User: The target is flavin reductase from Micromonospora.

Target sequence: MWTCDACGRDWPCPATRATPTDAARRATLIPEFSRITRRAIRDLRGRPGGPDPIAIVRRFLWFLPLTDEEARAVALRLR

Starting nanobody, numbered sequentially along the chain: EVQLLESGGGLVQPGGSLRLSCAASGRPLSLYDMAWFRQAPGKERELVSEIESDGDIDYADSVKGRFTISRDNSKNTLYLQMNSLKPEDTAVYYCNAFRLGTGRALDYWGQGTLVTVSS

Here is the predicted structure of the unmutated complex.
């Protein structure tokens, strides 16, 4: 289930992703959203027309300022 | 910065066993999610097993029940015990240390160790 109940768009909602985060907030989010990303990659990658794992990483770990190379490494490791 | 060095690969008959080691230097292994990957000729690199920094362990379906990942923090070393080896397990095996931090992802790889299971 990867849709926001409140707005009907892809979860996390655009408003959530626009909210600024500081380093302390990011540290609290990383464990939870790493698990979420792993599940999303498993759930979404095998579907026709589904997003590539890098796009999934950027969607669910939006609060991290990852370079393209870093996002690729995360996608490989979390698959 | 962490450096990883794999050892223990070699030639083994089907049904045999090998134990791979990955010695880490520079930083404690306990800081990282550690993993073994493998790559057979002409194939994509695939995850074999992982042990997260919190201790959670996972295996690829193809090796579940035959391979065991472990670490010894006092020796700063990751292990992969491989039993009931099959020709399909032939590959270069890589040790990986990964940590997702607030500002960057850290992703370190060893050079790999070759495992050949003769048919």
């Amino acid at each position: 289930m990867w849709t926001c109940d409140a707005c009907g768009r892809d979860w996390p909602c655009p408003a959530t992703r626009a909210t600024p985060t500081d380093a302390a907030r990011r540290a609290t989010l990383i464990p939870e959203f790493s698990r979420i990303t792993r599940r999303a990659i498993r759930d979404l990658r095998g579907r026709p027309g589904g997003p590539d794992p890098i796009a999934i990483v950027r969607r669910f770990l939006w609060f991290l300022p990852l370079t393209d190379e870093e996002a690729r490494a995360v996608a490989l490791r979390l698959r | 910065e962490v450096q990883l060095l794999e050892s223990g690969g070699g030639l083994v008959q089907p049904g045999g066993s090998l134990r791979l080691s990955c010695a880490a230097s520079g930083r404690p292994l306990s800081l990282y999610d550690m993993a073994w990957f493998r790559q057979a000729p002409g194939k994509e690199r695939e995850l074999v097993s992982e042990i997260e920094s919190d201790g959670d362990i996972d295996y690829a379906d193809s090796v579940k029940g035959r391979f065991t990942i472990s670490r010894d923090n006092s020796k700063n070393t990751l292990y992969l015990q491989m039993n009931s080896l099959k020709p399909e397990d032939t590959a270069v095996y890589y040790c990986n240390a990964f940590r997702l931090g607030t500002g960057r992802a850290l992703d370190y790889w060893g050079q790999g160790t070759l495992v050949t299971v003769s048919s």

Expert: All structures and outcomes here come from comparing computed predictions, not from measurements.

User: Can I order p.Ile51Tyr + p.Gly103Asp, in the binder's CDR2 and CDR3, without worrying about losing binding?

Expert: The starting design has no reliable pose, so the old residues have no contacts to compare. Yes, predicted binding improves greatly, and this candidate becomes the incumbent. Binder Asp103 forms a salt bridge with target Arg26, while binder Tyr51 finds no consistent partner. The charge pair may help, but neither substitution is tested alone.

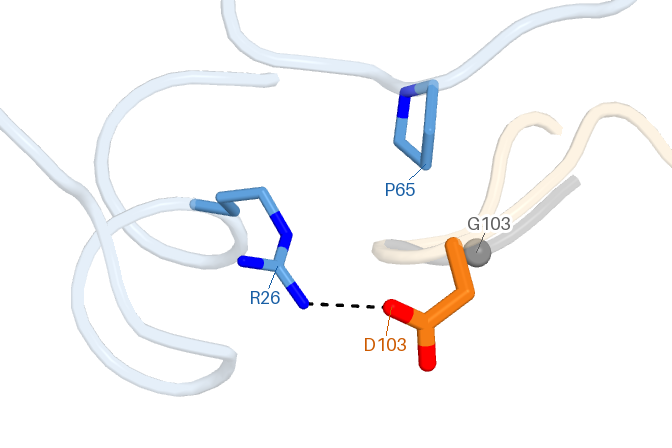
The p.Gly103Asp site, with the old residue gray, the new one orange, and target Arg26 and Pro65 blue. Dashes in these pictures mark polar contacts in a single prediction; only those that persist from model to model count as bonds in the text.

User: In CDR3, Phe98 rests on target Val74 and Arg77, and Leu100 on target Ile30, Leu61 and Leu64. Binder Asp103 and Arg104 pair with target Arg26 and Glu70, respectively. Characterise the outcome of p.Phe98Leu + p.Leu100Asn + p.Asp103Phe + p.Arg104His.

Expert: Severely impaired binding is predicted, with no dependable placement. Altering two hydrophobic contacts and two salt bridges together probably removes too much support.

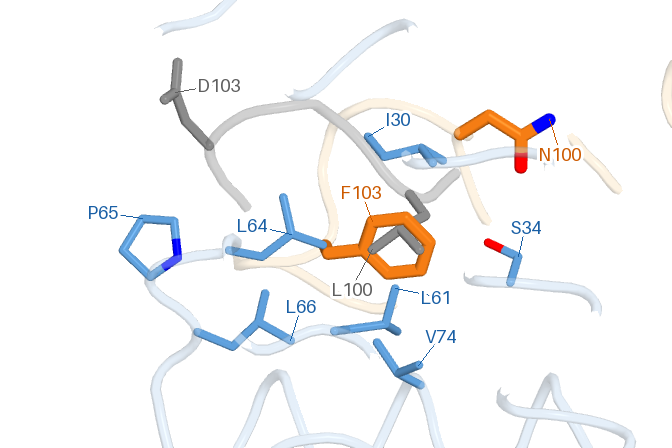
Substitutions p.Asp103Phe + p.Leu100Asn overlaid on the incumbent's pose, near target Ile30, Leu61, Leu64 and Pro65.

User: Is p.Phe98Leu alone, replacing the ring against target Val74 and Arg77, a weaker or stronger partner?

Expert: Much weaker, the prediction suggests. The binder no longer docks convincingly. Leucine is hydrophobic but smaller, so this incumbent seems to depend on the ring's broader surface.

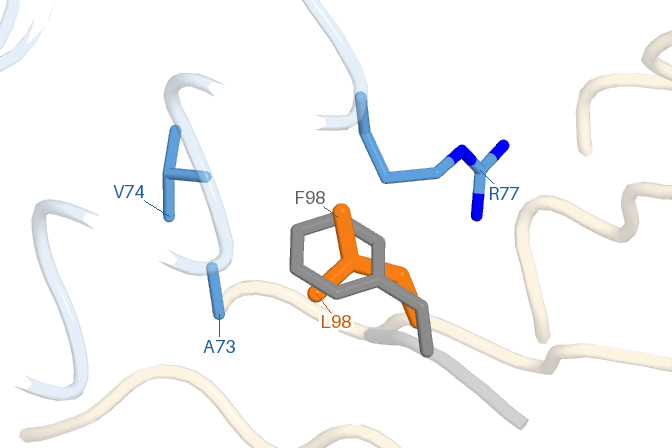
Substitution p.Phe98Leu beside target Ala73, Val74 and Arg77.

User: CDR1 Asp33 has a backbone hydrogen bond with target Arg77, and binder Arg104 pairs with target Glu70. I suggest p.Asp33Asn + p.Arg104Asp would impair recognition. True?

Expert: True, predicted recognition suffers badly, and no clear pose emerges. An acid facing target Glu70 could turn attraction into repulsion, though the CDR1 substitution may also contribute.

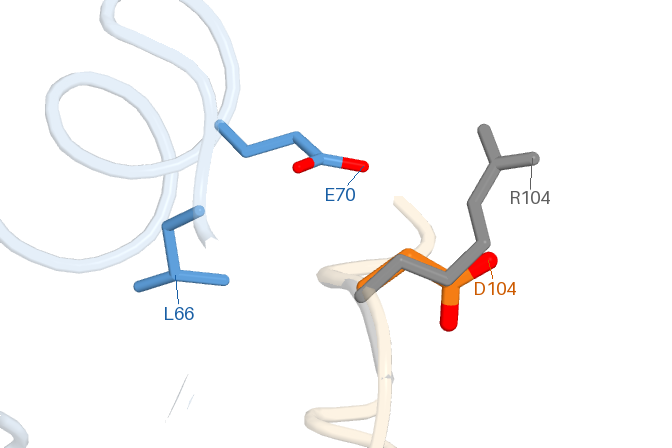
Substitution p.Arg104Asp with target Leu66 and Glu70.

User: Binder Gly101 grazes target Ile30 and Leu64, and binder Asp103 bridges to target Arg26. Is p.Gly101Ser + p.Asp103Gly going to bind worse?

Expert: Yes, far worse in the model. Binder Ser101 keeps the same faint contacts, while Gly103 loses the bridge and only brushes target Glu70. The lost charge or altered loop flexibility might be responsible.

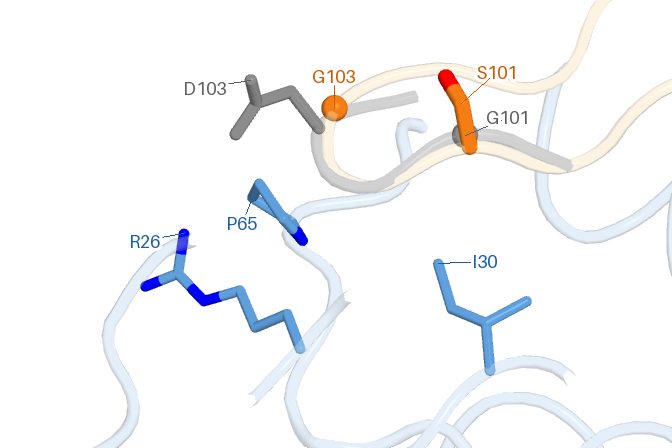
Substitutions p.Asp103Gly + p.Gly101Ser near target Arg26, Ile30 and Pro65.

User: Next to the lightly engaged Gly101, binder Thr102 lies against target Arg26 and Ala27, with a backbone hydrogen bond to that arginine. Can I order p.Gly101Ile + p.Thr102Val without losing binding?

Expert: Yes, predicted binding holds about steady, so the incumbent stays. Binder Val102 keeps those contacts and adds target Ala23, Ile101 remains peripheral, and Asp103 loses its salt bridge. Gains and losses may cancel.

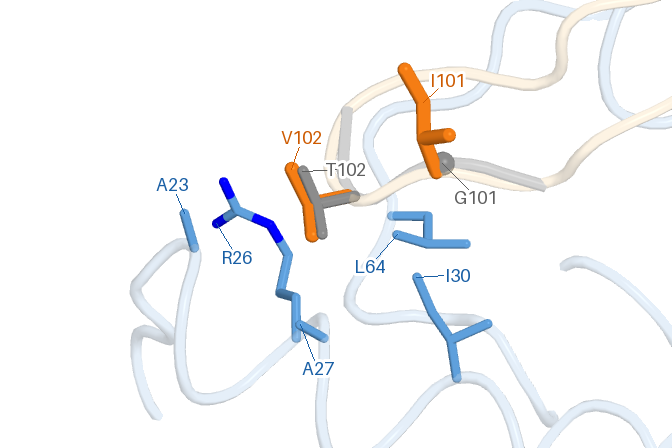
Substitutions p.Thr102Val + p.Gly101Ile with target Ala23, Arg26, Ala27 and Ile30.

User: Binder Asp33 and Phe98 both meet target Arg77, and the ring also covers target Val74. Characterise the outcome of p.Asp33Tyr + p.Phe98His.

Expert: Greatly impaired binding is expected, and the pose becomes uncertain. Histidine is smaller and more polar than phenylalanine and may suit this patch poorly, while tyrosine could crowd it.

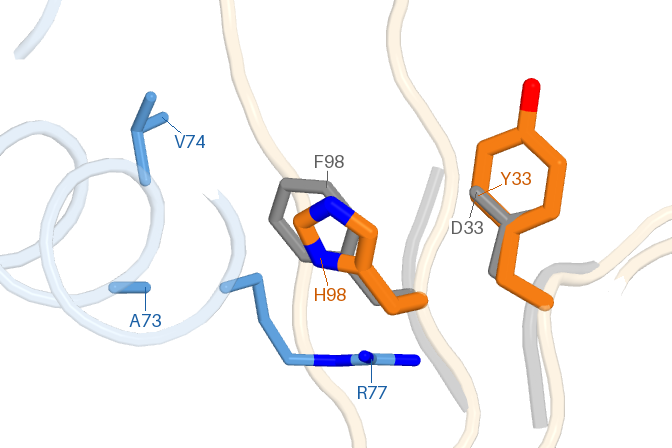
Substitutions p.Phe98His + p.Asp33Tyr superposed on the incumbent's pose, beside target Ala73, Val74 and Arg77.

User: Target Arg77 receives a light touch from binder Ala35, a hydrogen bond from Asn96 and a salt bridge from Glu50, which also pairs with target Arg79. Binder Asp103 pairs with target Arg26. Is p.Ala35Ser + p.Glu50Val + p.Asn96Gln + p.Asp103Phe weaker or stronger?

Expert: Far weaker, by prediction, with no trustworthy arrangement. Replacing two acids with hydrophobic residues plausibly leaves the target's arginines short of partners, though no single substitution can be blamed.

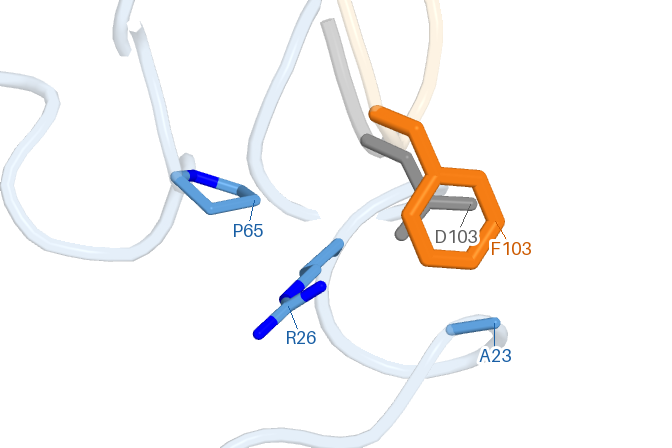
Substitution p.Asp103Phe near target Ala23, Arg26 and Pro65.

User: Binder Ala35 skims target Arg77, and binder Phe98 presses on target Val74 and Arg77. Is it true that p.Ala35Ile + p.Phe98Val would impair recognition?

Expert: True, modelled recognition falls sharply, and docking is unresolved. Valine probably cannot reach as far as the ring, and isoleucine may intrude on the arginine's space.

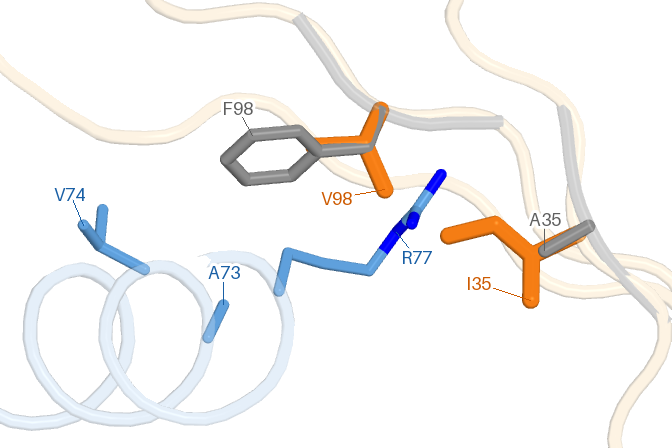
Substitutions p.Phe98Val + p.Ala35Ile laid over the incumbent's pose, with target Ala73, Val74 and Arg77.

User: Consider p.Ala35Gln + p.Leu100Tyr + p.Asp103Met + p.Arg104Trp. It replaces the alanine near target Arg77, the leucine on target Ile30, Leu61 and Leu64, and the partners of target Arg26 and Glu70. Will it bind worse?

Expert: Yes, it is predicted to bind much worse, without a settled pose. All four side chains grow and two charges vanish, so crowding and lost pairing are both plausible.

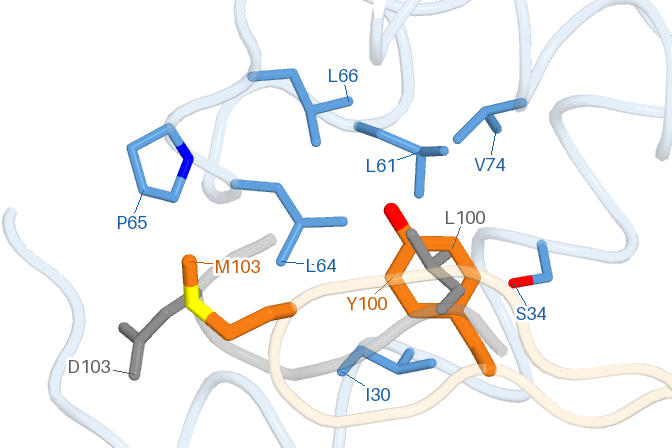
Substitutions p.Leu100Tyr + p.Asp103Met among target Ile30, Leu61, Leu64 and Pro65.

User: Binder Ala35 and Phe98 adjoin target Arg77, Gly101 brushes target Ile30 and Leu64, and Thr102 sits on target Arg26 and Ala27. Can I safely order p.Ala35Leu + p.Phe98Leu + p.Gly101Ala + p.Thr102Leu?

Expert: No, predicted binding drops steeply, and no contacts can be assigned with confidence. Since p.Phe98Leu alone does similar damage to this incumbent, it may be explanation enough.

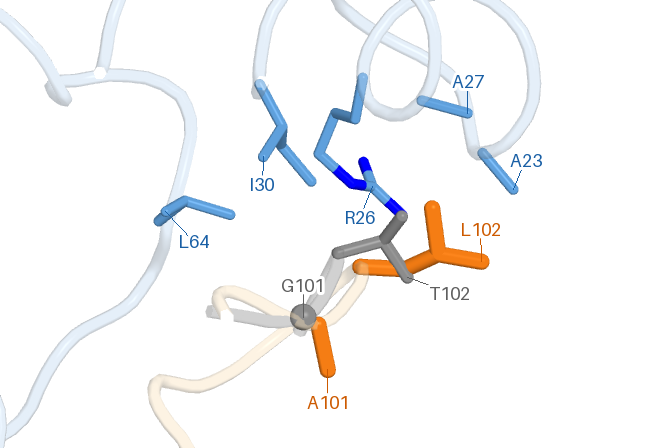
Substitutions p.Thr102Leu + p.Gly101Ala beside target Arg26, Ala27, Ile30 and Leu64.

User: Binder Leu100 nestles among target Ile30, Leu61 and Leu64. Characterise the outcome of p.Leu100Tyr alone.

Expert: Heavily impaired binding is computed, and the binder loses its defined placement. This aliphatic patch probably accommodates tyrosine's long, rigid side chain or its polar hydroxyl poorly.

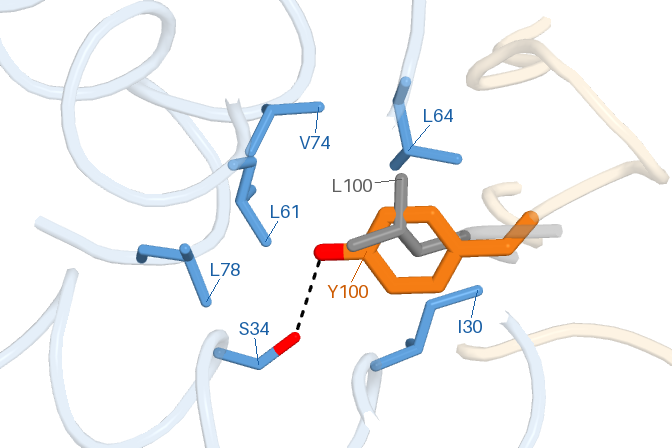
Substitution p.Leu100Tyr among target Ile30, Leu61, Leu64 and Val74.

User: Binder Gly101 only skims target Ile30 and Leu64. Does p.Gly101Ile by itself make a weaker or stronger partner?

Expert: Stronger, according to the prediction, and it becomes the incumbent. The contacts do not explain why. Binder Ile101 still touches lightly, Asp103 loses its bridge to target Arg26, and Ala105 loses a backbone hydrogen bond to target Glu70. The comparison does suggest that p.Thr102Val cancels the benefit in the earlier pair.

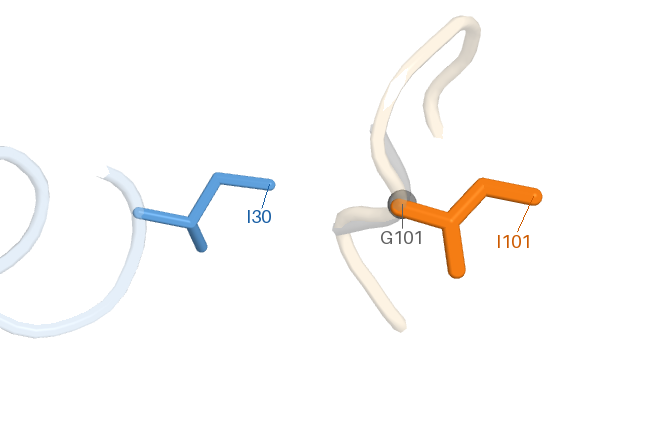
Substitution p.Gly101Ile next to target Ile30.

User: Now binder Asp33 has its backbone bond to target Arg77, Ser53 lacks a regular partner, Phe98 rests on target Val74 and Arg77, and Arg104 merely grazes target Leu66 and Glu70. I suggest p.Asp33Leu + p.Ser53Glu + p.Phe98Leu + p.Arg104Gly would impair recognition. True?

Expert: Not true; predicted recognition improves, and all four substitutions carry forward. Binder Glu53 forms a salt bridge with target Arg38, hydrogen-bonds to target Ser34, and lies against that serine and target Arg35. Binder Leu33 keeps the backbone bond, Leu98 meets target Ala73, Val74 and Arg77, and Gly104 makes only glancing contacts. Binder Glu50 and Glu52 also engage target Arg38, and Ala35 closes onto target Arg77.

The added CDR2 contacts may explain why p.Phe98Leu, damaging earlier, is tolerated here, but the contributions cannot be separated.

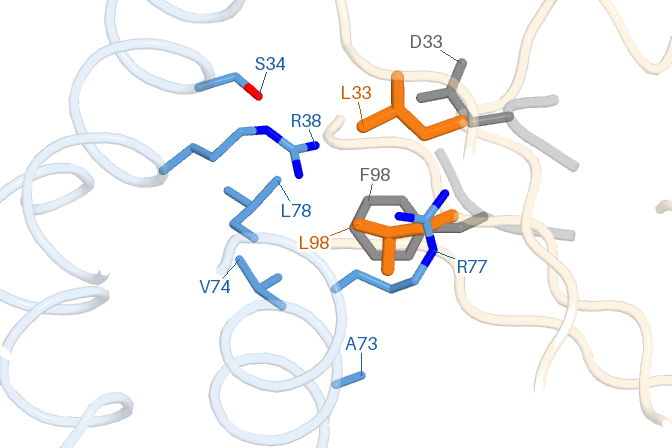
Substitutions p.Phe98Leu + p.Asp33Leu with target Arg38, Ala73, Val74 and Arg77.

User: In CDR2, Glu52 leans on target Arg38 and bridges to target Arg42, while Glu53 holds target Ser34, Arg35 and Arg38. Binder Tyr51 brushes target Arg77, and Asp58 target Arg42 and Arg79. Will p.Tyr51Ser + p.Glu52Asn + p.Glu53Asp + p.Asp58Lys bind worse?

Expert: Yes, worse in the model. Binder Ser51 and Asn52 make only faint contacts, Asp53 disengages, and Lys58 puts positive charge near target Arg38. Binder Leu100 also loses packing against target Ser34, Leu61 and Leu64. This arginine-rich helix seems to prefer acids with glutamate's reach.

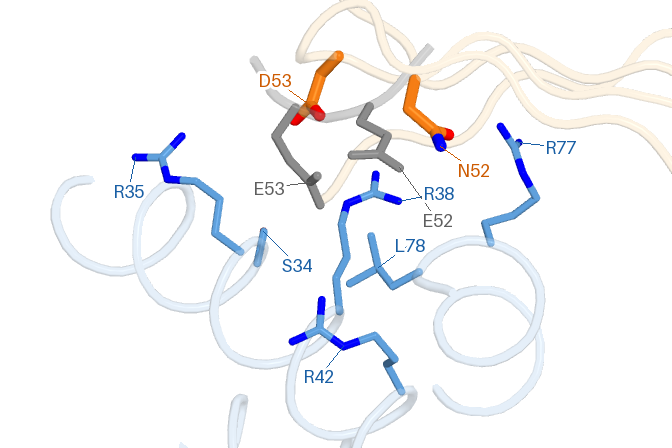
Substitutions p.Glu53Asp + p.Glu52Asn near target Ser34, Arg35, Arg38 and Arg42.

User: Binder Tyr51 and Glu53 retain those contacts in the incumbent. Its Leu98 covers target Ala73, Val74 and Arg77, and its Leu100 target Ile30, Ser34, Leu61, Leu64 and Val74. Can I order p.Tyr51Arg + p.Glu53Leu + p.Leu98Phe + p.Leu100Phe without losing binding?

Expert: No, binding is expected to drop greatly. Binder Phe100 additionally reaches target Leu78, and Phe98 rests on target Val74 and Arg77, but binder Arg51 and Leu53 find no stable partners. Binder Glu52 trades packing for a salt bridge with target Arg38, and Asp103 gains target Pro65, while binder Ala35 and Thr102 lose packing. Losing Glu53 and fitting larger rings probably outweigh the gains.

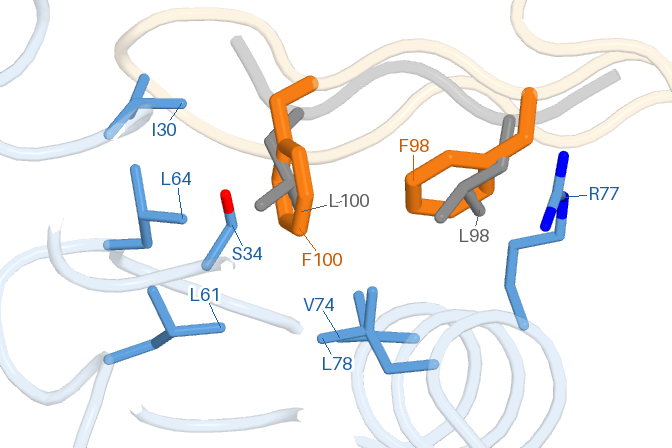
Substitutions p.Leu100Phe + p.Leu98Phe among target Ile30, Leu61, Val74, Arg77 and Leu78.

User: Which candidate is best overall?

Expert: The incumbent carrying p.Asp33Leu + p.Ile51Tyr + p.Ser53Glu + p.Phe98Leu + p.Gly101Ile + p.Gly103Asp + p.Arg104Gly. Its interface is confidently modelled, and its predicted binding is far better than the start's.

Final sequence: EVQLLESGGGLVQPGGSLRLSCAASGRPLSLYLMAWFRQAPGKERELVSEYEEDGDIDYADSVKGRFTISRDNSKNTLYLQMNSLKPEDTAVYYCNALRLITDGALDYWGQGTLVTVSS

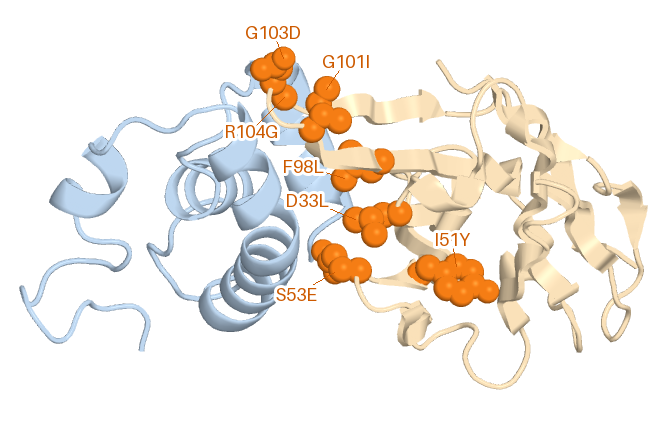
The final complex, with the target pale blue, the binder pale orange, and side chains that differ from the start as orange spheres.

User: What does this target want from a binder?

Expert: The predictions favor acids facing its arginines: binder Glu50 for target Arg38 and Arg77, Glu52 for target Arg42, and Glu53 for target Arg38. Around target Arg77, the binder also keeps a small Ala35 and hydrogen bonds from Asn96 and position 33.

In CDR3, they favor leucine at 100 for the target's aliphatic patch, isoleucine at 101, and threonine at 102 against target Arg26. Position 98 suits a hydrophobic residue, with leucine tolerated only alongside the later substitutions. Binder framework residues Phe37, Leu47 and Trp109 add packing along the target's C-terminal end.

They disfavor tyrosine at binder position 100 and, less certainly because those substitutions come in groups, bulk at 35 and shortened, neutralised or reversed acids in CDR2.